Designing a nanobody against a Eubacteriales dUTPase

The target is a dUTPase from Eubacteriales, a type of enzyme that hydrolyses dUTP.

Target sequence: MYHIAKLYQNEEKRLASSGEEIFSRQFFDKALLNFMSQLGMLYQTLSRKANRKELMGAYVNGFKGILTIGVALHCQEDISEPEIGSDRPLSEQVFFELYEKCNVLTYTLKDSAFYSLFSSYLALGKMLGLNFDDISYVYYEEKD

Starting nanobody: EVQLVESGGGLVQAGGSLRLSCVASGINIETNFVAWYRQPPGNERDWVATIRGGTGYYADSVKGRFTVSRDNAKNTLYLQMNSLEPEDTATYYCWDVFKKIWGQGTLVTVSS

The site combines helices and loops, mainly target residues 21–29, 72–74 and 105–111. It offers hydrophobic side chains such as Phe28, Tyr107 and Leu109 among charged ones such as Glu21, Arg25 and Asp29. Both chains are numbered sequentially, without an antibody numbering scheme.

All structures and binding effects here are computed by a predictive model, not measured. Each design adds mutations to the baseline, the best nanobody so far.

Problem: What does p.Val97Leu/p.Lys100Tyr do in CDR3?

Solution: Predicted affinity falls sharply. In the baseline, binder Val97 rests on target Leu109, while binder Lys100 lies against target His74 and forms a salt bridge with Glu77. Tyrosine cannot supply that charge, but no reliable pose emerges to show which mutation matters.

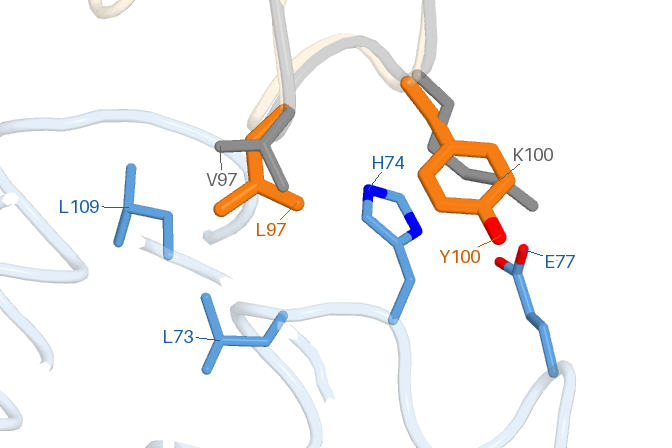
Mutations p.Val97Leu/p.Lys100Tyr near target His74, Glu77 and Leu109, with old side chains gray, new ones orange and target residues blue. In every panel, a dashed line is a polar contact in that particular model; the text follows the consensus of the predictions, so the two can differ.

Problem: How does p.Thr31Ser/p.Val34Ile/p.Val97Ala fare?

Solution: Predicted affinity holds about level. In CDR1, Ser31 grazes target Arg25 as threonine did, and position 34 still makes no steady contact. Binder Ala97 keeps touching target Leu109, though binder Lys99 loses its hydrogen bond to the target's Phe23 backbone. The baseline stays.

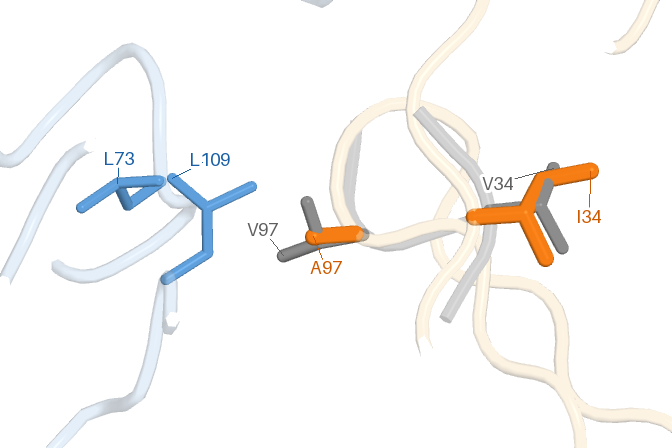
Mutations p.Val97Ala/p.Val34Ile with target Leu73 and Leu109.

Problem: What about p.Val97His alone?

Solution: Predicted affinity falls. A polar ring may suit target Leu109 less well than valine does, but without a dependable pose this remains an inference.

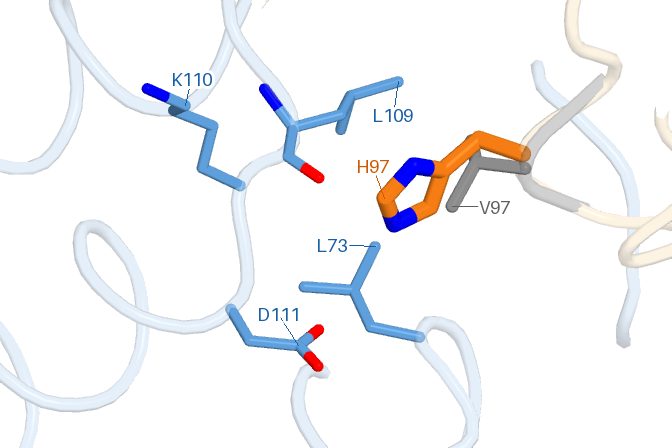
Mutation p.Val97His with target Leu73, Leu109, Lys110 and Asp111.

Problem: What follows from p.Thr50Glu/p.Tyr57His/p.Phe98Ile?

Solution: A steep fall in predicted affinity. In the baseline's CDR2, Thr50 hydrogen-bonds to the backbone of target Tyr107, and Tyr57 leans on that same residue. Binder Phe98 nestles among target Phe23, Ser24, Arg25, Phe28 and Leu109. All three change together, and the model cannot place the result with confidence.

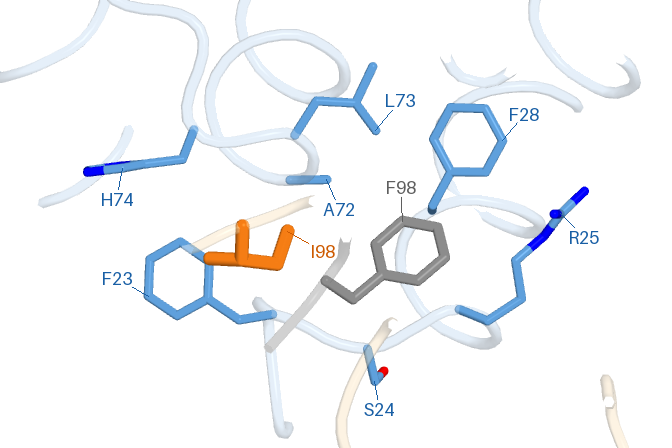
Mutation p.Phe98Ile with target Phe23, Ser24, Arg25 and Phe28.

Problem: What does p.Phe98Leu do by itself?

Solution: Predicted affinity barely moves, and the baseline stays. The smaller leucine touches only target Ser24 and Phe28 but keeps the backbone hydrogen bond to target His74. Framework Trp47 gains a bond to the target's Tyr107 backbone, perhaps compensating. An aromatic ring at 98 seems dispensable.

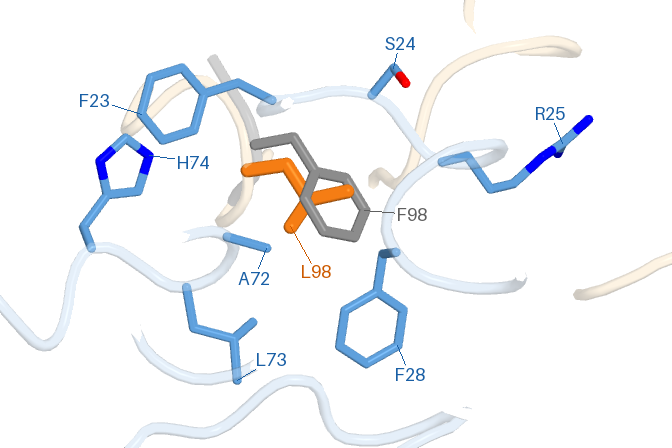
Mutation p.Phe98Leu with target Ser24, Phe28 and His74.

Problem: And p.Thr31Arg/p.Tyr57Asn/p.Phe98Leu?

Solution: Predicted affinity falls heavily, leaving no trustworthy pose. Since Leu98 is tolerated alone, suspicion shifts to the others: binder Arg31 could repel target Arg25, and binder Asn57 offers no ring to target Tyr107.

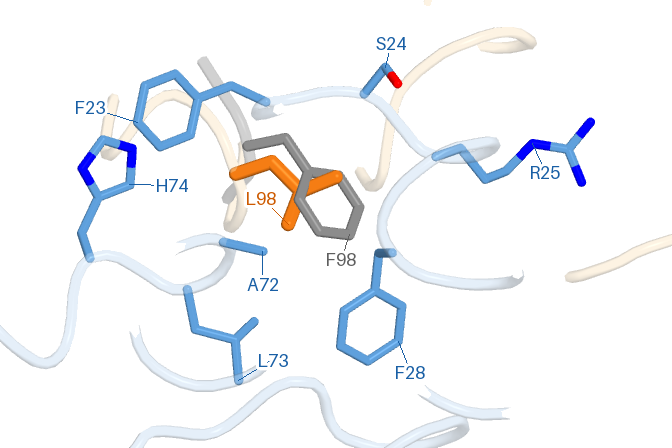
Mutation p.Phe98Leu with target Phe23, Arg25 and Phe28.

Problem: Where does p.Tyr57Leu/p.Trp95Tyr/p.Lys100Thr lead?

Solution: Predicted affinity falls far below the baseline. The binder gives up its ring against target Tyr107 and its charge facing target Glu77, and alters Trp95, which brushes target Leu109. The pose is too uncertain to separate these effects.

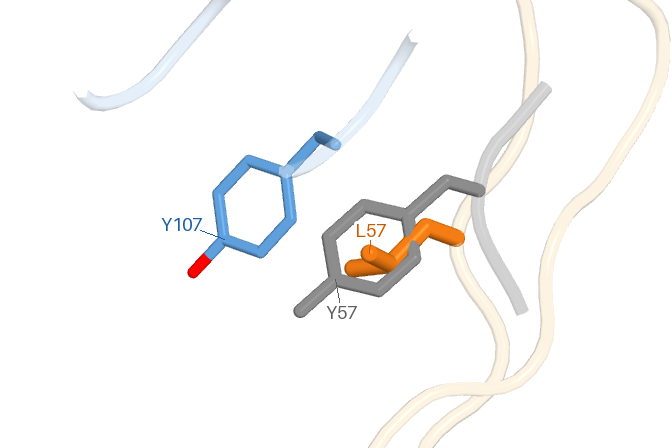
Mutation p.Tyr57Leu with target Tyr107.

Problem: What is the effect of p.Phe33Glu/p.Tyr57Trp?

Solution: Predicted affinity falls. CDR1's Phe33 sits against target Arg25, Tyr107 and Leu109, a largely hydrophobic setting where glutamate may be costly to bury. With no settled pose, the bulkier binder Trp57 could also be responsible.

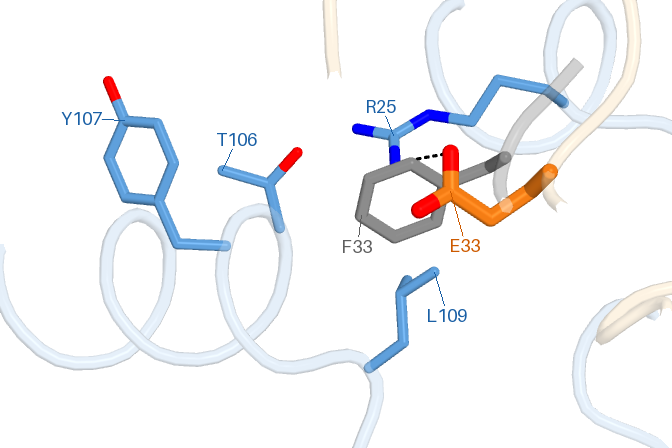
Mutation p.Phe33Glu with target Arg25, Tyr107 and Leu109.

Problem: What happens with p.Tyr57Phe?

Solution: Predicted affinity is essentially unchanged. Phenylalanine meets target Tyr107 as tyrosine does, suggesting that the hydroxyl adds little. The baseline keeps Tyr57.

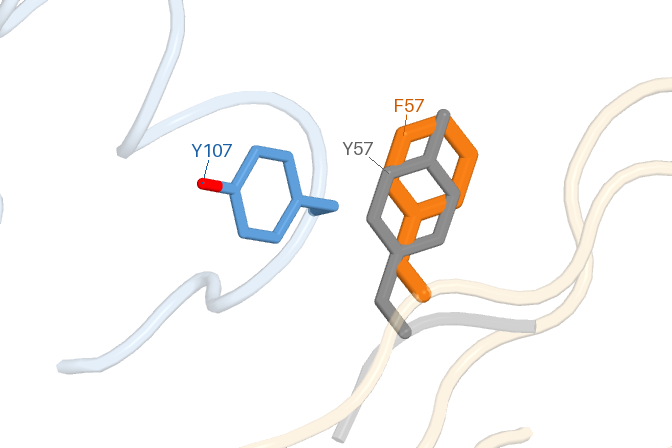
Mutation p.Tyr57Phe with target Tyr107.

Problem: How does p.Asn32Asp/p.Val97Trp compare?

Solution: Predicted affinity rises, and this becomes the baseline. Binder Trp97 reaches beyond target Leu109 to Phe28, Leu73, Leu105 and Lys110, and hydrogen-bonds to Asp111. Binder Asp32, like asparagine, only skims target Arg25. Binder Phe33 shifts from target Tyr107 to Phe28, and the framework gains contacts, while binder Phe98 and Lys99 each lose a hydrogen bond. The wider packing plausibly helps, though neither mutation is tested alone.

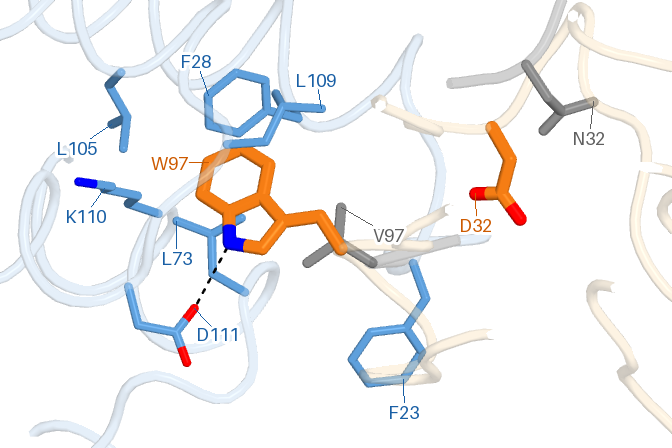
Mutations p.Val97Trp/p.Asn32Asp with target Phe28, Leu73, Leu109 and Asp111.

Problem: What does p.Thr31Ile/p.Ala35Ser do in CDR1?

Solution: Predicted affinity falls steeply. In this baseline, binder Thr31 shares a backbone hydrogen bond with target Arg25, and binder Ala35 touches target Leu109. Isoleucine might disturb the loop, or serine might be too polar there; no convincing pose decides it.

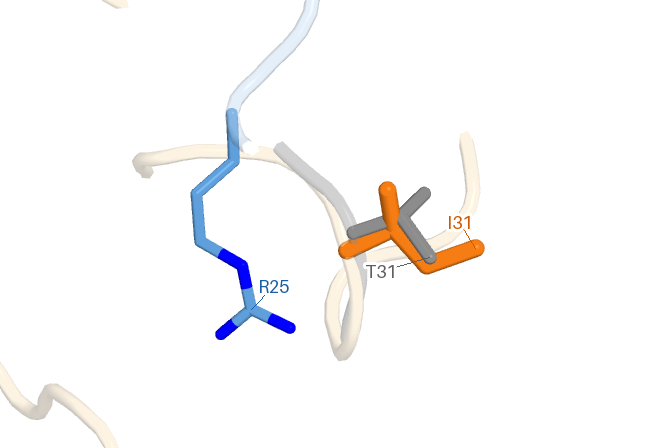
Mutation p.Thr31Ile with target Arg25.

Problem: What comes of p.Asp32Gln/p.Gly54Ser/p.Gly56Pro?

Solution: Predicted affinity rises, and all three carry forward. Binder Gln32 lightly touches target Phe23 and Ser24 as well as Arg25, positions 54 and 56 stay clear of the target, and framework Tyr37 leaves target Lys110. These contacts do not explain the gain, although replacing two glycines may stiffen CDR2.

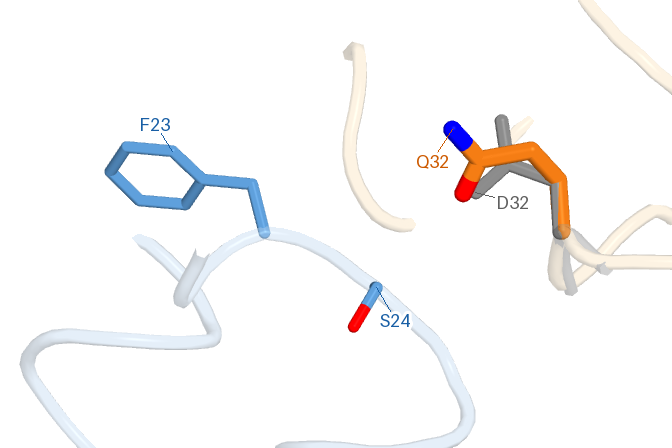
Mutation p.Asp32Gln with target Phe23 and Ser24.

Problem: How does p.Phe33Tyr/p.Lys100Ile perform?

Solution: Predicted affinity falls sharply, and the pose becomes unreliable. Binder Lys100 has been bonding to the target's Leu73 backbone and pairing with Asp111, and isoleucine can do neither. The hydroxyl added at binder position 33, near target Phe28 and Leu109, may also cost something.

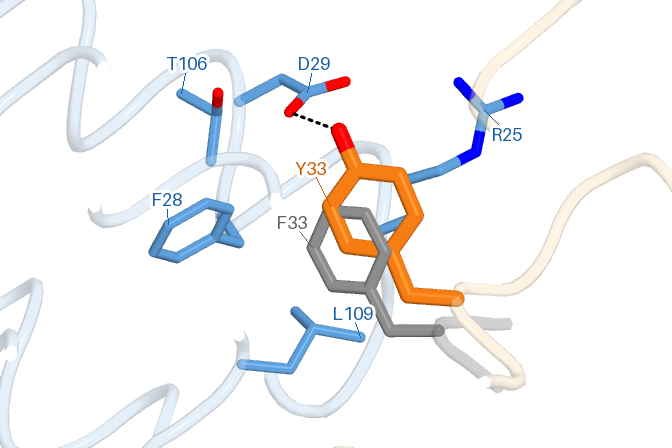
Mutation p.Phe33Tyr with target Arg25, Phe28 and Leu109.

Problem: And p.Phe33Tyr/p.Thr50Asn/p.Gly53Leu?

Solution: Again predicted affinity falls a long way. Binder Tyr33 keeps its packing and adds a hydrogen bond to target Asp29, Leu53 meets target Arg25, and Phe98 regains its bond to target His74. However, binder Asn50 and Arg52 lack the baseline's bonds to the target backbone at Tyr107 and Thr106, respectively. Those CDR2 losses may outweigh the gains.

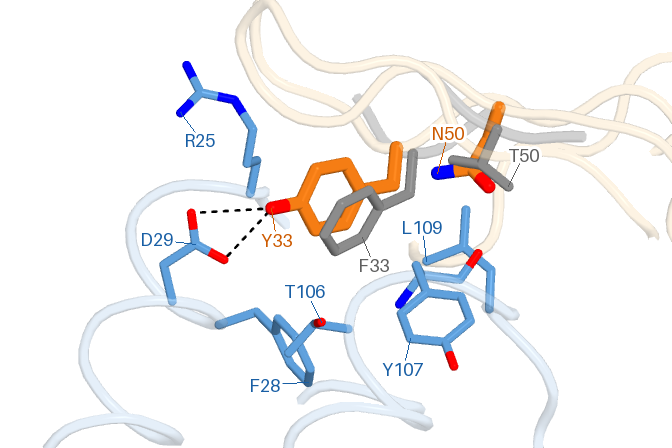
Mutations p.Phe33Tyr/p.Thr50Asn with target Asp29, Thr106 and Tyr107.

Problem: What does p.Trp97Gly do?

Solution: Predicted affinity rises, making this the baseline. Glycine gives up tryptophan's broad packing and its bond to target Asp111, only brushing Leu109. Binder Phe33 and Ala35 also lose packing, but binder Thr31 and Gln32 gain hydrogen bonds to target Gln26 and Arg25, respectively. Removing the bulk may let CDR1 settle closer.

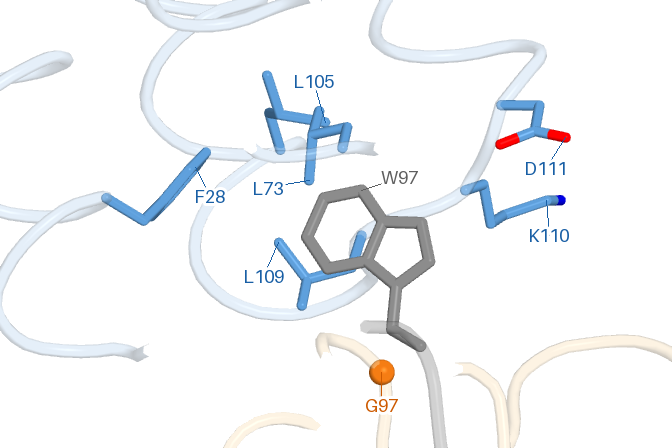
Mutation p.Trp97Gly with target Phe28, Leu73, Leu109 and Asp111.

The best design overall carries p.Asn32Gln/p.Gly54Ser/p.Gly56Pro/p.Val97Gly, with a confidently modelled interface and predicted affinity far above the start.

Final nanobody: EVQLVESGGGLVQAGGSLRLSCVASGINIETQFVAWYRQPPGNERDWVATIRGSTPYYADSVKGRFTVSRDNAKNTLYLQMNSLEPEDTATYYCWDGFKKIWGQGTLVTVSS

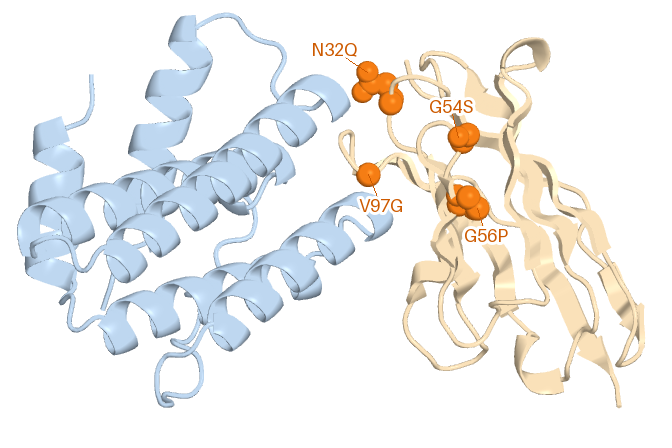
The final complex, with the target pale blue, the binder pale orange and side chains that differ from the start as orange spheres.

For this target, the predictions favor hydrophobic packing framed by hydrogen bonds and salt bridges. The binder's Phe33, Trp95 and Phe98 cover target Leu109, with leucine tolerated at 98. Its Trp47, Thr50 and Tyr57 hold target Tyr107, with phenylalanine tolerated at 57. Binder residues 30–32 hydrogen-bond to target Arg25 and Gln26. Positive side chains at binder positions 52, 99 and 100 pair with target Asp29, Glu21 and Asp111, respectively. Position 97 follows no simple size rule: tryptophan features in one gain, yet glycine does better.

The predictions disfavor histidine at 97. Replacing binder Phe33, Thr50 or Lys100, or removing the ring at 57, also looks risky, although each appears only alongside other mutations.